Replacements in a minibinder against a YchJ-like protein

A methionine, with its long, flexible, sulfur-containing side chain, stands out on the strands that form the site studied here. The target is a YchJ-like middle NTF2-like domain-containing protein from Bacteroidota, and the binder is a 70-residue minibinder. Every structure and binding outcome below is a computational prediction, and none comes from an assay.

Target sequence: MNCNCGSNNPYGTCCMPFIEGHHQAPTAESLMRSRYTAFTLANIDYLMKTHHVSTRPIKDKLEILNWAKSVQWMGLTILNTQKGKAHDKDGIVEFKALYIENGTLQAIHEKSLFRNEKGIWYYVSGQHY

Starting binder sequence: QSYYEQVLEAAEEMSDEELEDAIRRLVRALKRLRASGDDPEEAEKTREAIRILANVAFDRGLMEELLLSQ

Folding the sequences together gives this model.
């Protein structure tokens, strides 16, 4: 079964090792793909854990979970990356995620900031289009 | 040529209006397929077709108009 993140790799060799906690996502892009996949699985614990503490939406945890469960996810496309390699301190990933909510096609088009702290990548914030 | 390659080629040849109409029809079809639950393979094909057409619409700069006109 191919990973939901759109890499064309099996889930078990793509995002699963990161989501199941066996390995750390080595780049900002791999973290973004794993967070998207976690949304499609409604894995809120992974989403909180990988969200940088300075911006982590703890008070909205239940709302985020309910939203993720309520939509039909259509796919992720990575549009661009700036830095975010294994040894960088930060990175930017621009992406598009498509979903259907209440029978209506919706899109997230976001440029997301990621930060590496002690070898661990975290999502920080996003600029929406 | 695979099914998804055929879908992409067809989408690239559609006018902007045809593309928007095709996306709307597929979204409605997916809603019915999901509600019934009877044919998960067809639902997955429909989901992928929507993704392909929507990406073509995005590349044409139609996404805002498409999202608003639903």
């Amino acid at each position: 079964m191919n990973c939901n993140c759109g890499s064309n790799n099996p889930y078990g060799t793509c995002c699963m090792p990161f989501i199941e906690g066996h390995h750390q996502a080595p780049t900002a892009e791999s973290l973004m793909r794993s967070r998207y996949t976690a949304f499609t699985l409604a894995n809120i614990d992974y989403l909180m854990k990988t969200h940088h503490v300075s911006t982590r939406p703890i008070k909205d945890k239940l709302e985020i979970l309910n939203w993720a469960k309520s939509v039909q996810w259509m796919g992720l496309t990575i549009l661009n990356t700036q830095k975010g390699k294994a040894h960088d301190k930060d990175g930017i990933v621009e992406f598009k995620a498509l979903y259907i909510e209440n029978g209506t096609l919706q899109a997230i088009h976001e440029k997301s900031l990621f930060r590496n702290e002690k070898g661990i990548w975290y999502y920080v914030s996003g600029q929406h289009y | 040529q695979s099914y998804y390659e055929q879908v992409l080629e067809a989408a690239e040849e559609m006018s902007d209006e045809e593309l928007e109409d095709a996306i709307r029809r597929l979204v409605r079809a997916l809603k019915r397929l999901r509600a019934s639950g009877d044919d998960p393979e067809e639902a997955e094909k429909t989901r992928e077709a929507i993704r392909i057409l929507a990406n073509v619409a995005f590349d044409r700069g139609l996404m805002e108009e498409l999202l608003l006109s639903q």

Each candidate is made from the incumbent, the best design so far, and compared with it. Replacements are always in the binder. The first incumbent is the starting design, which cannot be placed on the target with confidence.

L67K, in a loop near the binder's C-terminus, makes predicted binding much stronger. The binder now takes up a defined pose, in which K67 only grazes target G103 and T104. So light a contact does not explain so large a gain. One possibility is that this position stays mostly in water, where a charged lysine is more at home than a leucine. The candidate becomes the incumbent.

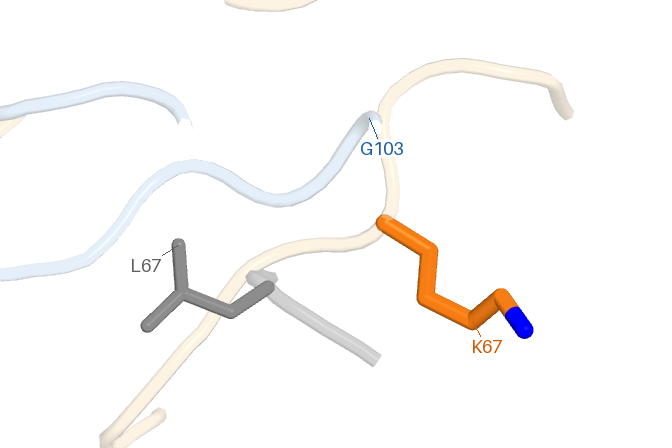
L67K near target G103, with the old binder laid onto the new pose, the old side chain in gray, the new one in orange and the target in blue. In every panel, a dashed line is a polar contact in that particular model; some don't hold up in repeat predictions, and the text doesn't count them.

L66E, next door in the loop, is expected to hurt binding badly. In the incumbent, L66 makes a backbone-to-backbone hydrogen bond with target L105, while the candidate has no reliable pose. Glutamate has the same backbone groups, so the trouble presumably lies in its side chain, perhaps in bringing a negative charge close to a nonpolar patch. L66 stays.

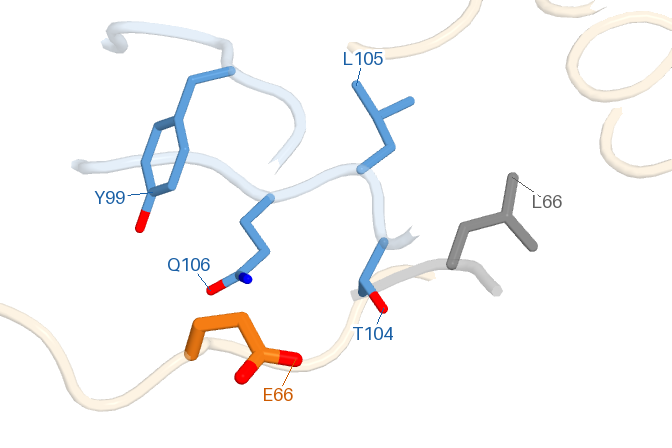
L66E, laid onto the earlier design's pose, with target Y99, T104, L105 and Q106.

E65N, in the same loop, is predicted to be harmless, with no real gain either. E65 rests against target T104, whereas N65 brushes target T104, L105 and Q106. Neither the negative charge nor the closer packing appears essential here. The incumbent keeps its place.

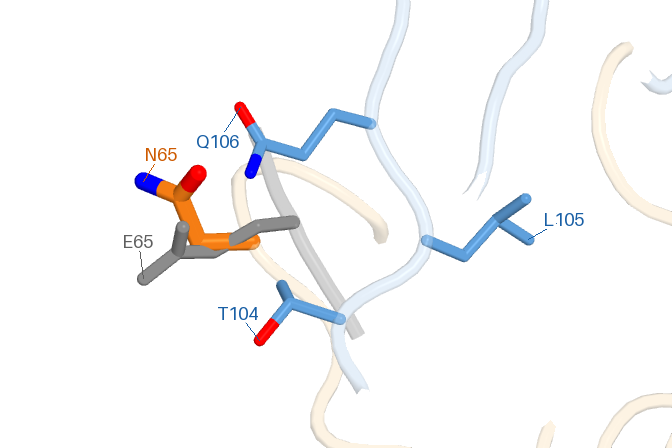
E65N beside target T104, L105 and Q106.

A54T, in helix 3, underperforms in silico by a wide margin. The methyl group of A54 sits against target L98, and with threonine the binder no longer docks convincingly. Threonine adds a hydroxyl and branches right next to the backbone, and there may be no room for that where the helix meets the strands. The replacement is dropped.

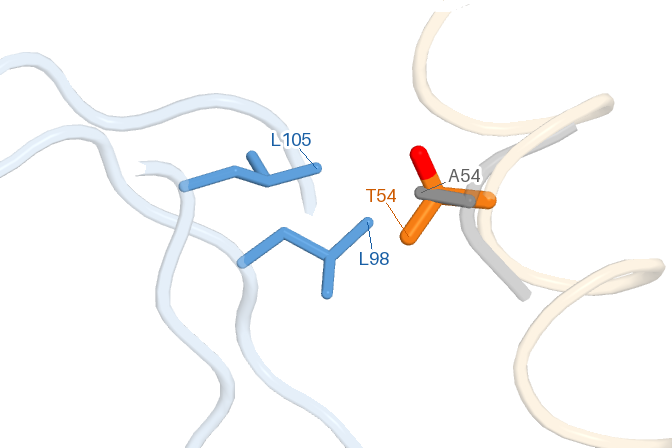
A54T with target L98 and L105.

R47L, earlier in helix 3, is predicted to diminish binding sharply. R47 both lies against target M74 and hydrogen-bonds to its backbone, and the leucine variant finds no dependable pose. Arginine suits such a spot because its long hydrocarbon stem can meet the methionine while its tip donates a hydrogen bond. Leucine offers only nonpolar surface, which probably accounts for part of the loss. R47 is retained.

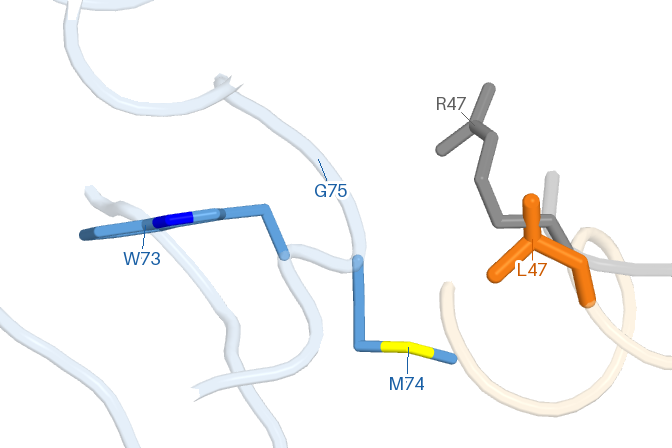
R47L with target W73, M74 and G75.

With A54W, predicted binding is much weaker. The alanine's contact with target L98 gives way to a complex that cannot be modelled with confidence. A large aromatic ring might seem a good partner for leucine, but this result and the threonine one together suggest that space matters more here than hydrophobic surface. The incumbent stands.

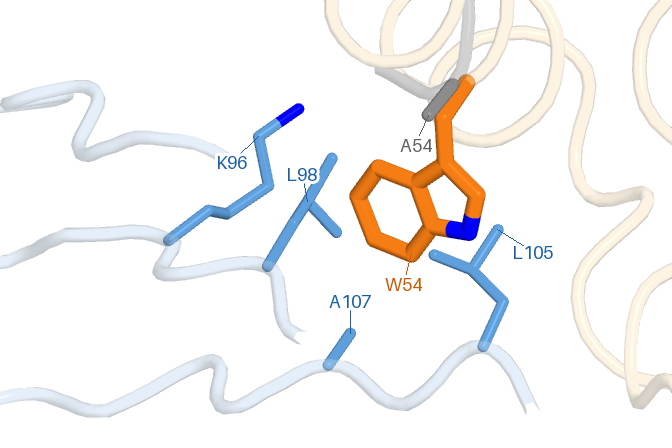
A54W among target K96, L98, L105 and A107.

R47Y + N55F, both in helix 3, is predicted to be very harmful. In the incumbent, R47 hydrogen-bonds to the backbone of target M74 and N55 hydrogen-bonds to target T77. With aromatic rings at both positions, no trustworthy pose remains. Phenylalanine cannot reproduce the hydrogen bond of an amide, and tyrosine presents its donor quite differently from arginine, but the blame cannot be divided between them. Neither is kept.

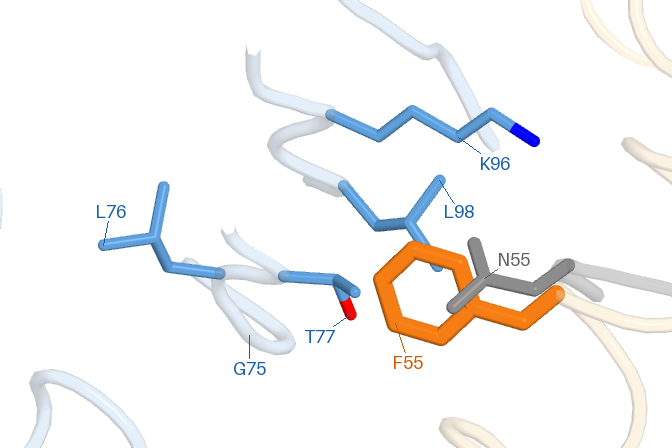
N55F with target G75, L76, T77, K96 and L98.

R47I + D59A, also in helix 3, underperforms the incumbent in silico. I47 still touches target M74 but lacks the hydrogen bond to its backbone. A59 gives up the salt bridge from D59 to target K96 and finds no lasting partner. The pose also shifts. Binder R51 moves its hydrogen bond from target T77 to the M74 backbone, binder I50 and K67 settle against target L105 and Q106 respectively, and binder F58 leaves target L98 and A107. R51 may be partly standing in for the missing arginine. Either replacement could be responsible for the decline, and both are discarded.

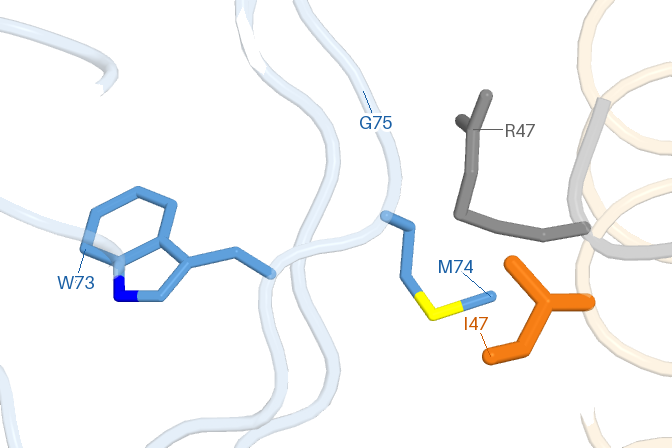
R47I with target W73, M74 and G75.

E65L, back in the loop, is expected to hurt binding severely. E65 leans on target T104, and with leucine there the binder has no settled placement. Since asparagine is tolerated, losing the charge is an unlikely cause. The position more plausibly needs a polar side chain. E65 remains.

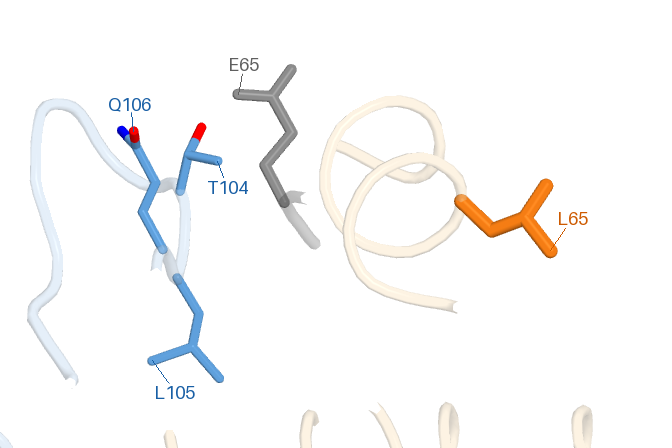
E65L, laid onto the earlier design's pose, with target T104, L105 and Q106.

A54G, in helix 3, is predicted to boost binding. Where alanine presses on target L98, glycine only skims L98 and L105. Elsewhere, binder F58 gains contact with target H109, and binder M63 with target Q106. Binder R51 and F58 both come away from target L98, and binder L66 loses its backbone hydrogen bond with target L105. Glycine usually costs a helix some stability, so the likely benefit is that removing the methyl lets the helix seat itself better on the strands. The new incumbent carries A54G + L67K.

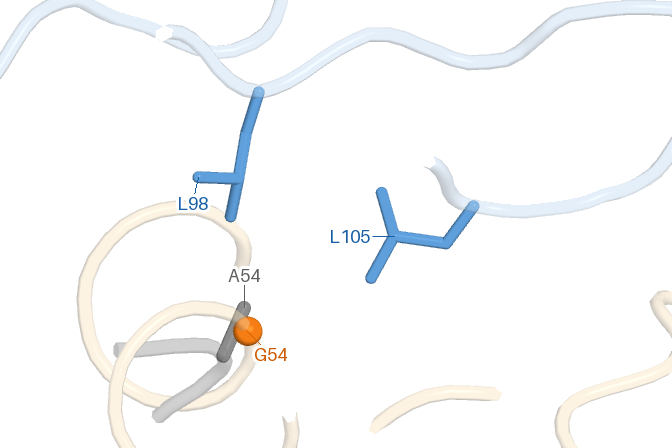
A54G with target L98 and L105.

F58G + K67L, in helix 3 and the loop, leaves predicted binding far weaker. In the incumbent, F58 covers target K96, A107 and H109, and K67 lightly meets target T104. The candidate yields no credible pose. It removes a broad packing surface, puts another glycine in the helix and restores the leucine of the starting design, which also lacked a pose. Any of these might be enough, so the result does not isolate the value of the ring. The pair is set aside.

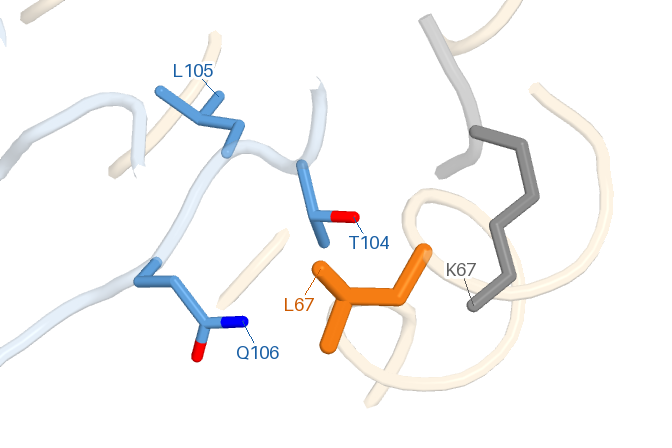
K67L, laid onto the earlier design's pose, with target T104, L105 and Q106.

V27L + N55Y, in helices 2 and 3, underperforms heavily in silico. L27 lies against target I100, just as V27 does. Y55 keeps the hydrogen bond that N55 makes to target T77, adds others to the backbone of target G75 and K96, and rests on target T77, K96 and L98. The contacts look richer and do not explain the outcome. The larger side chains may carry a cost in crowding or in burying polar groups, at either position. V27 and N55 stay.

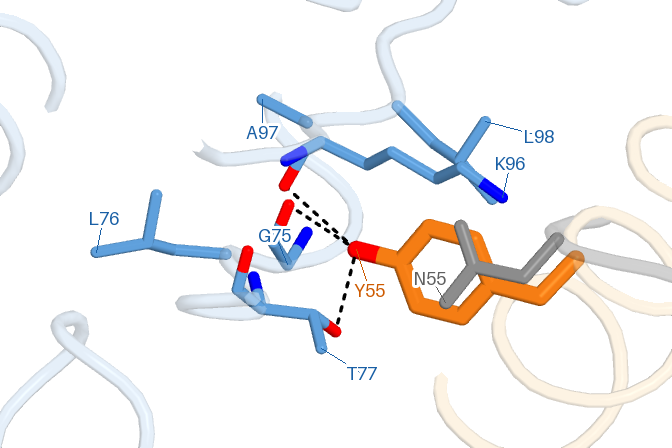
N55Y with target G75, L76, T77, K96, A97 and L98.

I50V + F58Y, both in helix 3, outperforms the incumbent in silico. I50 reaches target M74 and L105, while the shorter V50 keeps only M74. Y58 preserves the ring's packing against target K96, A107 and H109 and adds a hydrogen bond to H109. A hydrogen bond from binder R34 to target Q72 disappears. Pairing a tyrosine hydroxyl with histidine is an attractive explanation for the gain, but neither replacement is tested alone, so the credit belongs to the pair. Both join A54G and L67K in the incumbent.

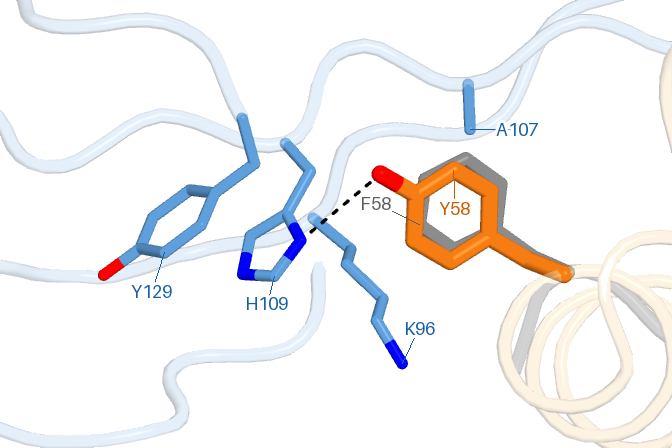
F58Y with target K96, A107, H109 and Y129.

R47H is predicted to diminish binding. H47 maintains contact with target M74 but does not make the arginine's hydrogen bond to its backbone. Binder I23 and V50 gain packing with target L105, and binder R51 with target M74, while R51 and N55 both lose their hydrogen bonds to target T77. Histidine is probably too short to do the arginine's job, and the added packing apparently does not repay the lost polar contacts along helix 3. The incumbent keeps R47.

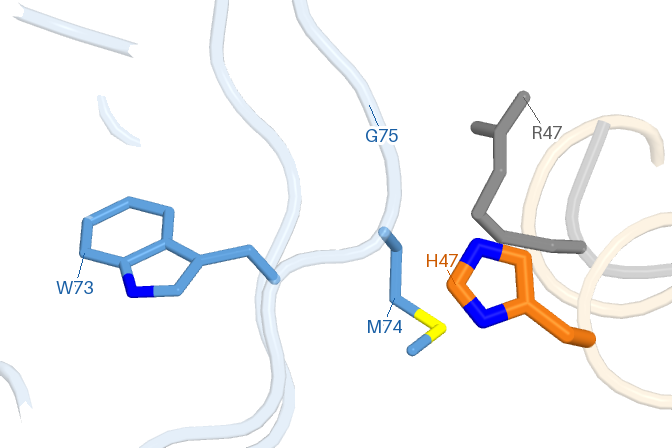
R47H with target W73, M74 and G75.

V50F, a turn further along helix 3, is predicted to be strongly harmful. V50 nestles against target M74, and phenylalanine leaves the binder without a clear docking position. Valine and isoleucine both support a pose, which suggests that the space beside the methionine takes a compact aliphatic group but not a rigid ring. V50 is retained.

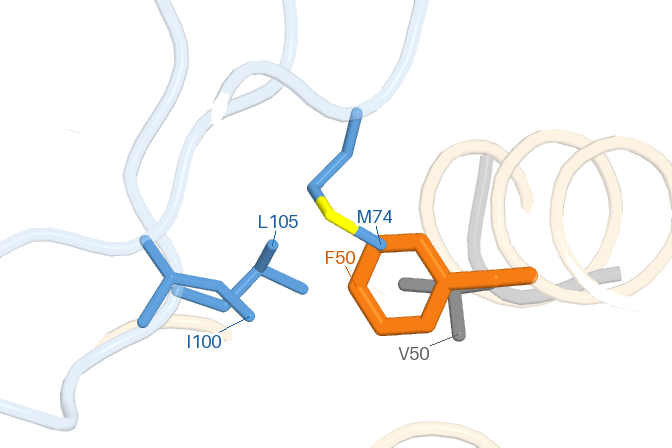
V50F with target M74, I100 and L105.

L66H, in the loop, leaves predicted binding about the same. In this incumbent, L66 has only glancing contact with target T104 and L105. The pose shifts with H66, which lies against target W67 and Y99, hydrogen-bonds to Y99 and pairs its backbone with that of target A107. Binder I23 and V50 gain contact with target L105, and binder L68 with target W67. The new contacts bring no clear advantage, so the loop may have alternative arrangements of similar worth. The replacement is not carried forward.

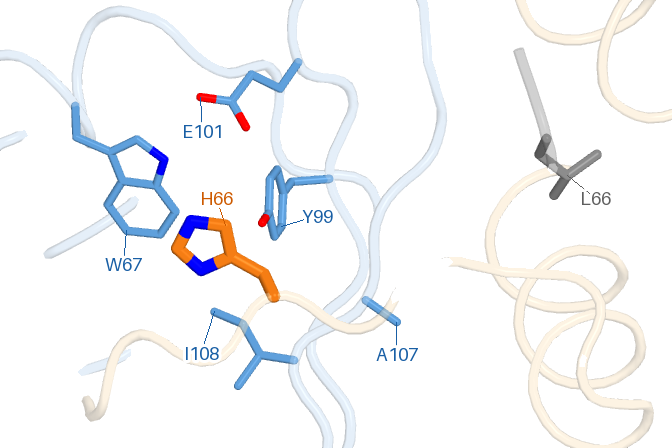
L66H, with the old binder laid onto the new pose, near target W67, Y99, E101, A107 and I108.

G54I is expected to hurt binding greatly. G54 lies just within reach of target L98 and L105, and with isoleucine no convincing complex forms. Although its chemistry matches those leucines, its branched bulk probably holds helix 3 away from the strands. That reading fits the whole series at this position, where glycine is favored over alanine, and threonine, tryptophan and isoleucine all lose the pose. G54 stays.

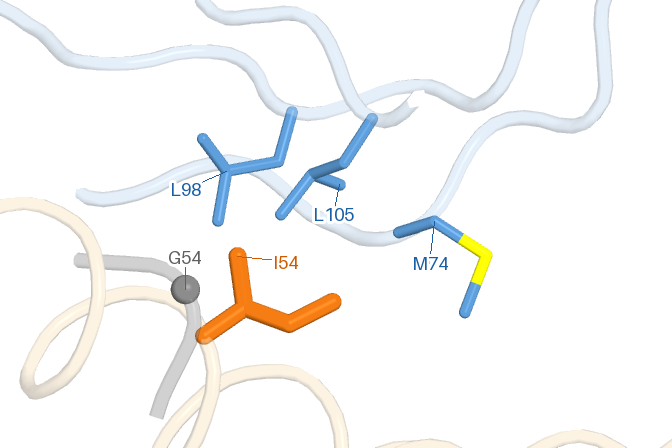
G54I with target M74, L98 and L105.

The best design overall is the incumbent carrying I50V + A54G + F58Y + L67K. Its predicted binding is much stronger than that of the starting design, and its interface is modelled with confidence.

Final binder sequence: QSYYEQVLEAAEEMSDEELEDAIRRLVRALKRLRASGDDPEEAEKTREAVRILGNVAYDRGLMEELKLSQ

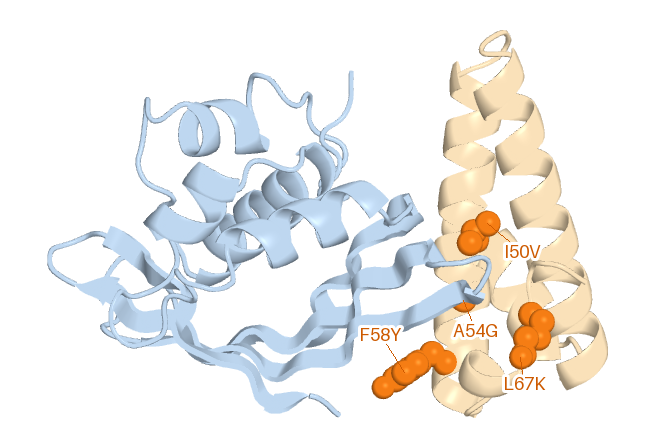
The whole final complex, with the target in pale blue, the binder in pale orange and the side chains that differ from the start as orange spheres.

The predictions favor a binder that lays helix 3 closely across the target's strands and secures it with polar contacts. Position 47 is best as arginine, which both packs against target M74 and bonds to its backbone. Binder R51 lies over target G75 and joins N55 in hydrogen-bonding to target T77, while binder D59 supplies a negative charge for target K96. An aromatic ring at position 58 covers target K96, A107 and H109, and tyrosine there also bonds to H109. The preferences at 55, 58 and 59 rest on contacts and paired replacements, so they are less certain than the one at 47.

Between these anchors, the predictions favor small side chains: glycine at 54, facing target L98 and L105, and a compact aliphatic residue at 50, against target M74. From helix 2, V27 and L30 add nonpolar contact with target I100 and M74 respectively. In the loop, binder M63 meets target L105 and Q106, and binder L68 fits against target I100, G103, T104 and L105, with a backbone hydrogen bond to G103. Nearby, the binder does best with a polar residue at 65 and lysine at 67.

The changes to avoid, by these predictions, are anything larger than alanine at 54, phenylalanine at 50, loss of the arginine at 47, leucine at 65 or 67, glutamate at 66 and, more tentatively, aromatic rings at 55. On this surface, a larger side chain or a richer set of contacts does not reliably mean stronger predicted binding.